The surface covered by this nanobody is built from a short helix near the target's N-terminus, the loop that follows it, and parts of neighboring helices and loops. It mixes small side chains and exposed backbone with charged residues and a hydrophobic patch. The target is 3,4-dihydroxy-2-butanone-4-phosphate synthase from Mycobacteriaceae.

Target sequence: MRDDMVVAEISCGRAAVILDGERGALLFFAAEAASAQLLNFAIRYSSGLIHAAMRSDRLDRLRIHDQPVLPSEDRALGFTVSVDAVGTGTGISGQARAQTLRALGSAQTTPEDLVRPGHVLPVRCPHVPRNAQDLVWDRMVRIVERAGCTPVAAACRLVHDSGDVLDDAAAEDFAATFGLALVSAPQRVRVLAAGA

Starting nanobody: QVQLVESGGGMVQPGGSLRLSCAASGFTLEDNRVSWVRRAPGKGPEWVSTIKPYEGRTNYADSVKGRFTISRDNAKNTLYLQMNSLKPEDTALYYCAAFDQDTLRSHWGQGTQVTVSS

The two are predicted to dock like this:
Amino acid sequence: MRDDMVVAEISCGRAAVILDGERGALLFFAAEAASAQLLNFAIRYSSGLIHAAMRSDRLDRLRIHDQPVLPSEDRALGFTVSVDAVGTGTGISGQARAQTLRALGSAQTTPEDLVRPGHVLPVRCPHVPRNAQDLVWDRMVRIVERAGCTPVAAACRLVHDSGDVLDDAAAEDFAATFGLALVSAPQRVRVLAAGA
Amino acid sequence: QVQLVESGGGMVQPGGSLRLSCAASGFTLEDNRVSWVRRAPGKGPEWVSTIKPYEGRTNYADSVKGRFTISRDNAKNTLYLQMNSLKPEDTALYYCAAFDQDTLRSHWGQGTQVTVSS
């Protein structure tokens, strides 16, 4: 399915599926359009770990900082401290996490509208992607932005009932089952070395 | 039962104007995100514009910015697209589309044809 179809669906607040190979496909939607119904769907079919992909400048304005790591750690995950919107009770329900996502996706939100830690886990999208993992998060944020929404993408890794992530084939079947638009990542054309 | 019915298409010369309407029944446009999407001959769907719930913030594809205006009449439960300075490239079947948060299903109208030619 072409980017324009995904952009149209996202603009109306519908979720889409993005392929990520062996890392497992993600379900994503515009954070500003999050609802309890959409979160319940996402939680049912995913790891239950709900992310908000967003750019560094917005994270910094909201005072959402990176998690501390040991010097020996070699993983380049852009996970920040998790957040809840103020007034969400425990913060864990589908309704509460939808409210947190909508807050993250609102231009009016201030740092005082959030508490740390929480139950939505932002992912920092740097201006220049550092690696392949950054590409999939950046891709989702760009689609949400092209759809006329605040550039914050709600996302979660889709998971089988068996406990494993969905490979591309299983994700295609999932998308077909629920009538969801499907996106490959990365969308950019790479110049491969001649004869590689 | 949700229905979206587009109207107002037709033939117009380059530089002309048209106003499309999308009448909704079975759900409330004010409560939902609603978009105009178009499909040119031999091409897939292209997002044109969206109006958001309540306060009604709008956004437009780059190709139509400054020429098209999306609006909503809440009393009539009707979405509009005012199209000015039309170009041959705007020739397409225009649909309104909405996503129902309660059922998690998309709804599309049948479309209205816009043809821009000399």

Every structure and binding effect described here is computed, and none is measured. Residues are numbered sequentially along each chain, without an antibody numbering scheme. Each design is compared with the parent sequence, meaning the best one so far.

The first design puts leucine in place of Arg33 in CDR1 and tryptophan in place of Ala98 in CDR3. Arg33 rests against the target's Cys12 and Ala33 and forms a salt bridge with its Glu32, while Ala98 only grazes Cys12. The calculation strongly disfavors the pair and finds no reliable binding pose. The tryptophan may be too bulky, but its effect cannot be separated from the leucine's.

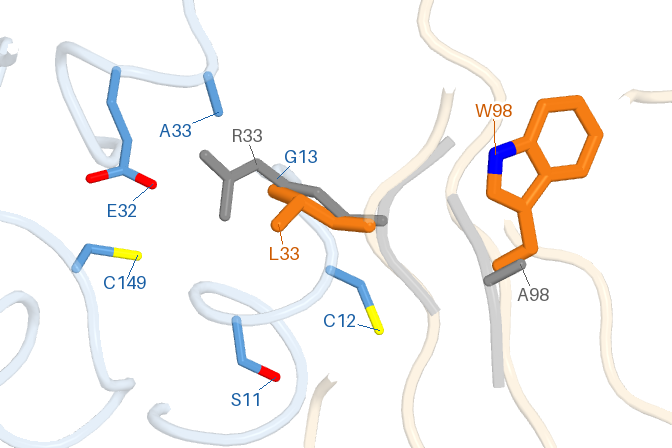
Leucine in place of Arg33 and tryptophan in place of Ala98, with old side chains gray, new ones orange, and target residues such as Cys12 and Glu32 blue. Each close-up shows one of several predicted models, with close polar atoms joined by dashes; only those that persist from model to model count as bonds in the text.

Next comes tryptophan in place of Ser106, a CDR3 residue that hydrogen bonds to the target's Glu9 and Arg14. The predicted loss is large, and the nanobody can no longer be placed with confidence. A broad, rigid ring probably does not fit where the serine sits.

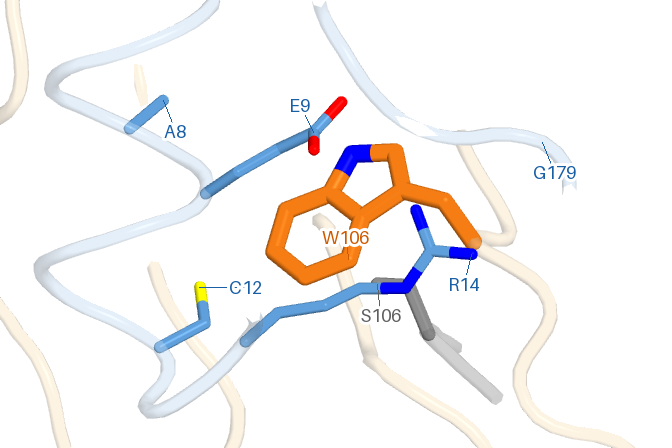
Tryptophan in place of Ser106, with the target's Glu9, Cys12 and Arg14.

Another design combines methionine in place of Arg33 with lysine in place of Arg105. Arg33 pairs with the target's Glu32, whereas Arg105, in CDR3, has no consistent contact. This design comes out ahead in the prediction and becomes the parent sequence. Met33 gives up the salt bridge but still lies against the target's Cys12 and Ala33, and Lys105 just brushes its Arg14. Methionine plausibly suits those small nonpolar neighbors, though either substitution could account for the gain.

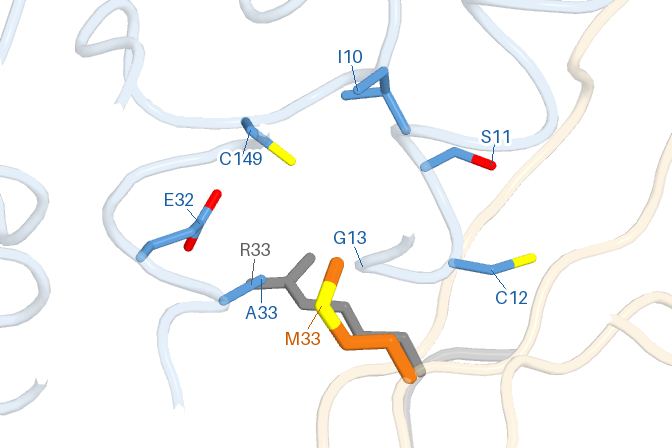
Methionine in place of Arg33, with the target's Cys12, Glu32 and Ala33.

Tryptophan in place of the binder's Ser35 arrives together with histidine in place of Asp102. The CDR1 serine hydrogen bonds to the side chain and backbone of the target's Ser11, and the CDR3 aspartate lightly touches the target's Gln37. The result is a large predicted loss, with no dependable pose. Crowding against the helix is a reasonable suspicion, but the histidine may contribute too.

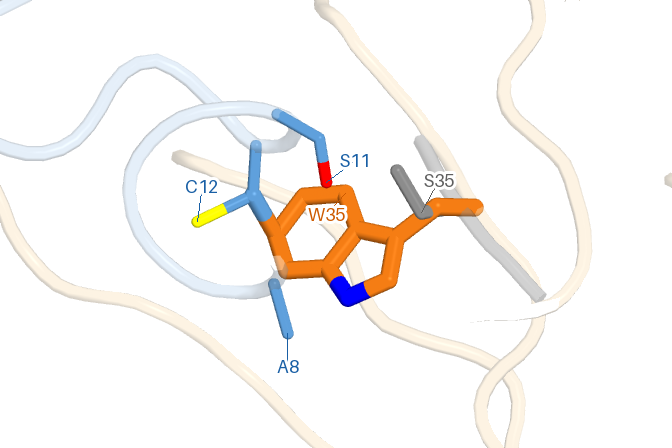
Tryptophan in place of the binder's Ser35, with the target's Ala8, Ser11 and Cys12.

Methionine in place of Phe99 changes a CDR3 residue that lies across the target's Cys12, Gly13, Arg14 and Leu38. The substitution is favored by the calculation and is carried forward. Met99 keeps those contacts except for Cys12. Nearby, Met33 picks up the target's Ser11, and Ser106 stops leaning on its Arg14. A flexible chain may follow this loop more easily than a ring, although the contacts alone do not explain the gain.

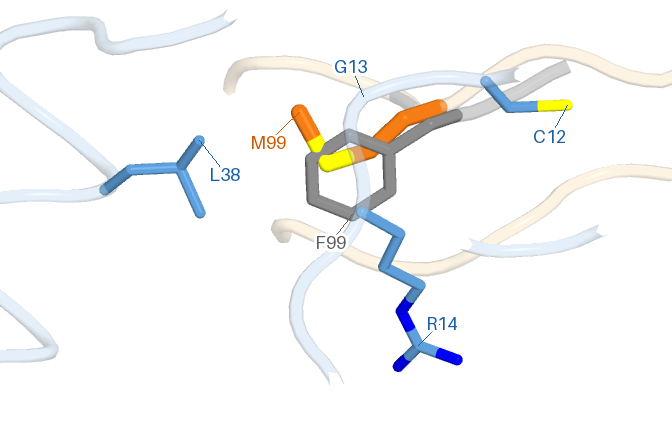
Methionine in place of Phe99, with the target's Cys12, Gly13, Arg14 and Leu38.

Further along CDR3, tyrosine goes in place of Leu104, which nestles against the target's Gln37, Leu38 and Phe41 while its backbone hydrogen bonds to Arg14. The design falls far behind in the prediction, and no convincing pose emerges. This largely hydrophobic patch may lack room for a longer aromatic side chain with a polar tip.

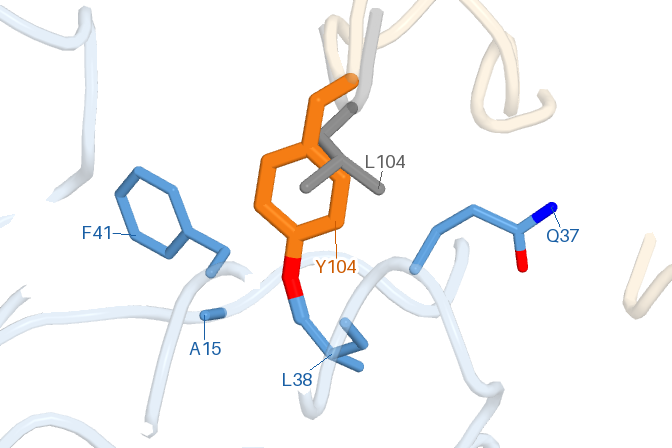
Tyrosine in place of Leu104, with the target's Gln37, Leu38 and Phe41.

In CDR2, leucine goes in place of Asn59, which touches the target's Gly148 and hydrogen bonds to its backbone. The calculation heavily disfavors this substitution and leaves the pose uncertain. Leucine is close to asparagine in size but has no polar group, so the missing hydrogen bond is a likely cause.

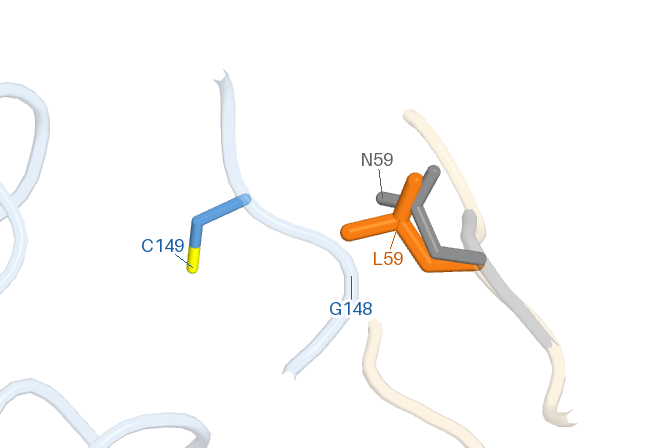
Leucine in place of Asn59, overlaid on the parent's pose beside the target's Gly148 and Cys149.

The next design has histidine in place of Ser106, which in this parent hydrogen bonds to the target's Glu9. A large predicted loss follows. His106 keeps that bond and adds contact with the target's Arg14, but elsewhere the binder's Arg57 loses its salt bridge to Glu32, and its Met33 and Trp108 lose touch with the target's Gly13 and Met5, respectively. Accommodating a rigid ring here may shift the whole nanobody.

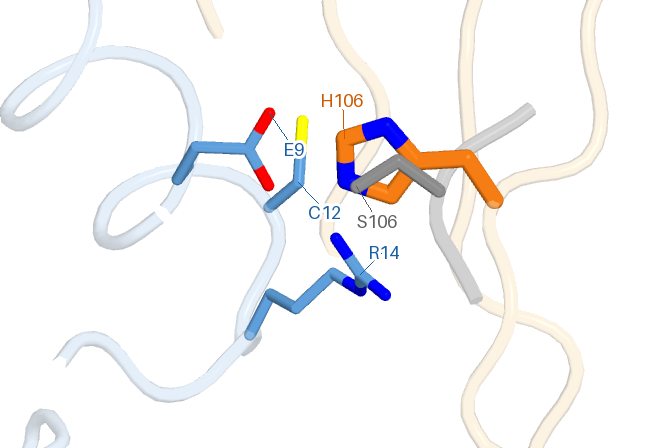
Histidine in place of Ser106, with the target's Glu9, Cys12 and Arg14.

Asparagine in place of Lys52 alters a CDR2 residue that forms a salt bridge with the target's Glu32 and a hydrogen bond with the backbone of its Gly148. This design comes out behind in the prediction. Asn52 still hydrogen bonds to Glu32, but the charge pairing and the Gly148 bond are gone, and packing shifts elsewhere. Lysine's length and charge both appear useful.

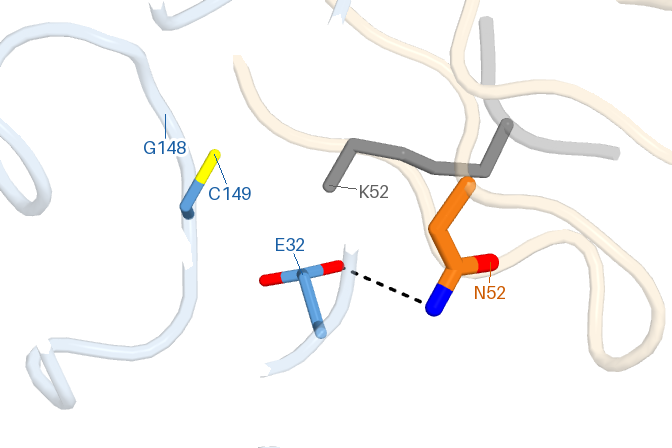
Asparagine in place of Lys52, with the target's Glu32, Gly148 and Cys149.

Lysine in place of the binder's Ser35 changes the hydrogen bonding partner of the target's Ser11, this time alone. It is strongly disfavored by the calculation, which cannot settle on a pose. A long, charged side chain probably has nowhere to go so close to the helix.

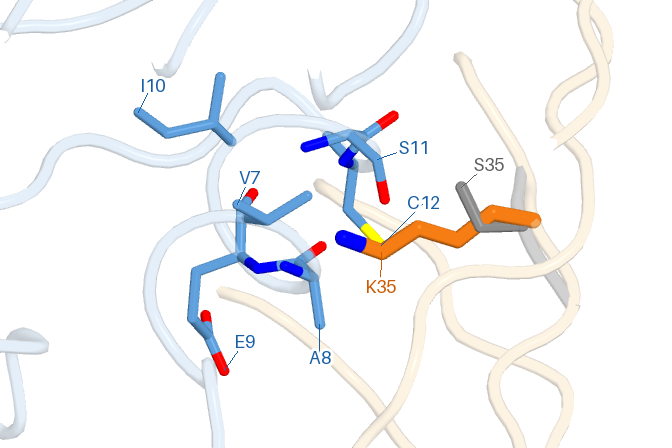
Lysine in place of the binder's Ser35, overlaid on the parent's pose beside the target's Ala8, Ser11 and Cys12.

Methionine in place of Ser106 exchanges the hydroxyl that bonds to the target's Glu9 for a longer, nonpolar chain. The outcome is a predicted gain, and this design becomes the parent sequence. Met106 lies against the target's Glu9, Cys12 and Arg14, although Met33 loses contact with the target's Ser11 and Gly13, and Met99 with its Leu38. A slender, flexible chain can apparently fill a space that the rings of tryptophan and histidine fit poorly.

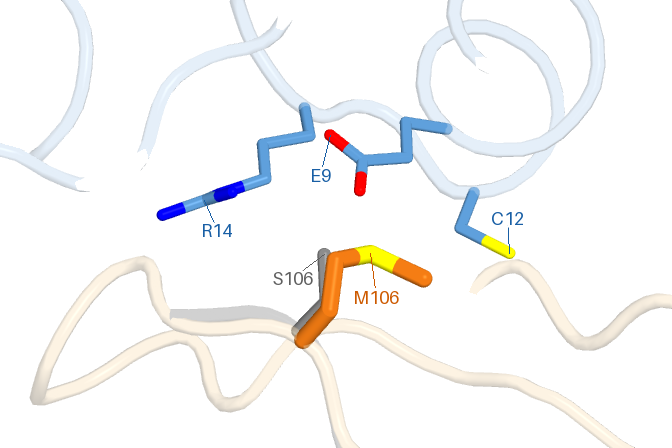
Methionine in place of Ser106, with the target's Glu9, Cys12 and Arg14.

Arginine in place of Met33 returns the starting residue to a position touching the target's Cys12 and Ala33. The prediction is essentially level, so the parent keeps methionine. Arg33 retains those contacts and adds a salt bridge to the target's Glu32 and a hydrogen bond to its backbone. The cost of stripping water from the charged groups may cancel the benefit.

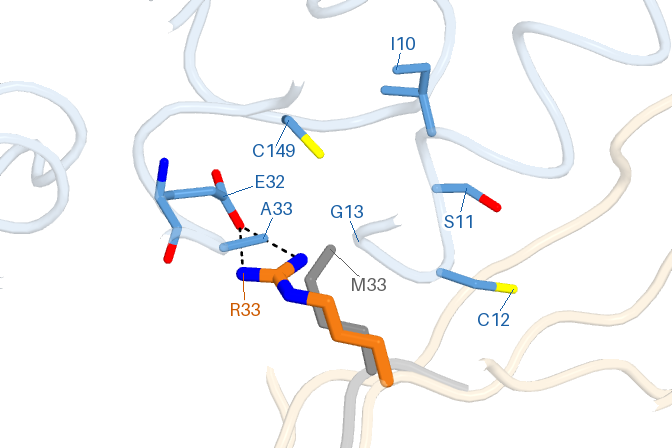
Arginine in place of Met33, with the target's Cys12, Glu32 and Ala33.

Serine in place of Lys52 shortens the side chain that links the target's Glu32 and Gly148. The calculation disfavors it. Ser52 makes no lasting contact with the target, which suggests, as asparagine does, that this position needs reach and a positive charge.

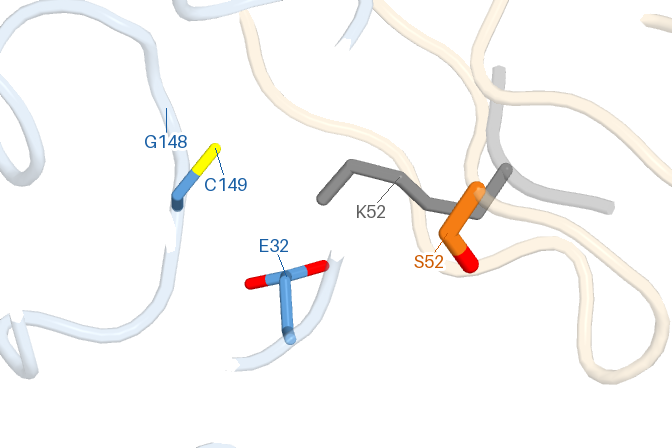
Serine in place of Lys52, with the target's Glu32, Gly148 and Cys149.

At the base of CDR3, arginine goes in place of Ala97, which only skims the target's Cys12. The design comes out far behind in the prediction. Arg97 does form a salt bridge with the target's Glu9, but Met106 loses its contact with that glutamate, and the binder's Trp47 trades the target's Arg146 for Ala8. The bulky newcomer seems to disturb more than its salt bridge repays.

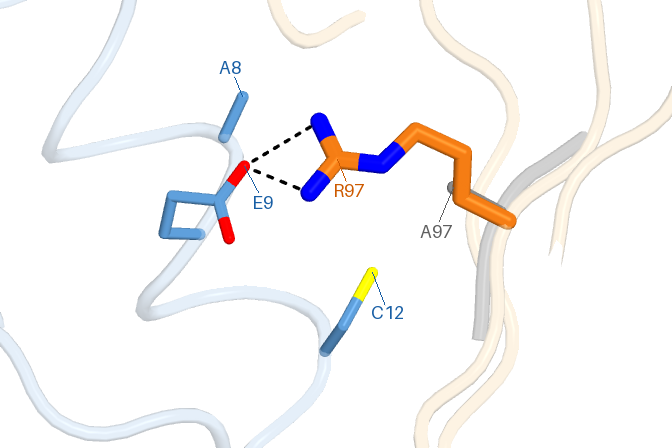
Arginine in place of Ala97, with the target's Ala8, Glu9 and Cys12.

Tyrosine in place of the binder's Ser35 offers a different hydroxyl at the position that hydrogen bonds to the target's Ser11. The predicted loss is large, and no trustworthy pose remains. Tyrosine carries its hydroxyl at the far end of a ring, probably much too far out for this gap.

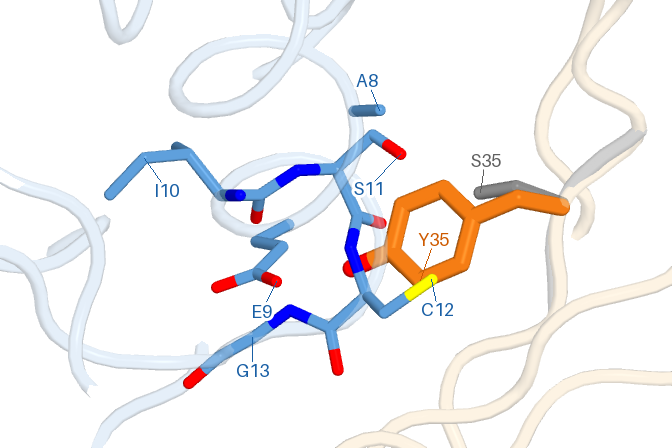
Tyrosine in place of the binder's Ser35, overlaid on the parent's pose beside the target's Ala8, Ser11 and Cys12.

Leucine in place of the binder's Ser35 is paired with valine in place of Ala97. The serine bonds to the target's Ser11, and the alanine sits just within reach of its Cys12. Together they are strongly disfavored by the calculation, with no well-defined pose. Both add bulk near the same helix, so crowding is plausible, but neither can be singled out.

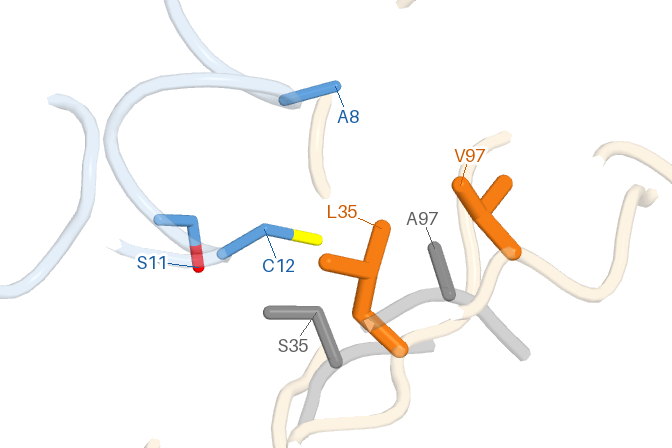
Leucine in place of the binder's Ser35 and valine in place of Ala97, with the target's Ala8, Ser11 and Cys12.

The best design overall carries methionine in place of Arg33, Phe99 and Ser106, and lysine in place of Arg105. It comes out far ahead of the starting nanobody in the prediction, and its interface is modelled with confidence.

Its sequence: QVQLVESGGGMVQPGGSLRLSCAASGFTLEDNMVSWVRRAPGKGPEWVSTIKPYEGRTNYADSVKGRFTISRDNAKNTLYLQMNSLKPEDTALYYCAAMDQDTLKMHWGQGTQVTVSS

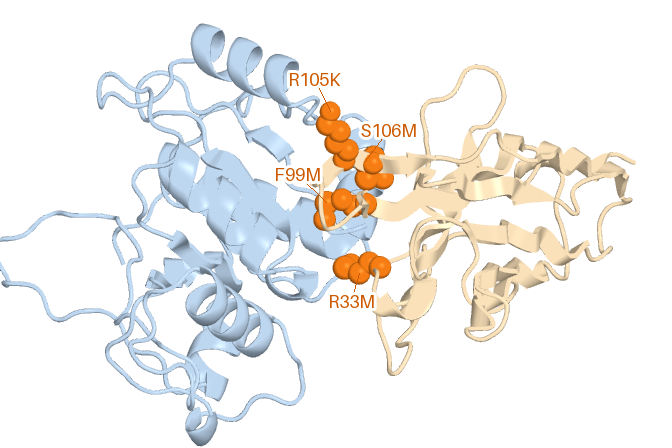
The whole final complex, with the target pale blue, the binder pale orange, and side chains that differ from the start as orange spheres.

Against this target, the predictions favor flexible, nonpolar side chains around its Cys12 to Arg14 stretch, as the binder's Met99 and Met106 provide. Binder position 33 accepts methionine or arginine about equally, and leucine at 104 suits the target's Leu38 and Phe41 patch. The framework residues Val37, Pro45, Trp47 and Trp108 also rest on the N-terminal helix, though no design varies them.

For polar contacts, the calculation prefers a small serine at binder position 35 facing the target's Ser11, a long, positive lysine at 52 reaching its Glu32 alongside the binder's Arg57, and asparagine at 59 bonding to the target backbone at Gly148. The predictions argue against larger residues at binder position 35, arginine at 97, tyrosine at 104, rings at 106, short neutral residues at 52 and leucine at 59. They favor a new contact only when it fits with the rest of the interface.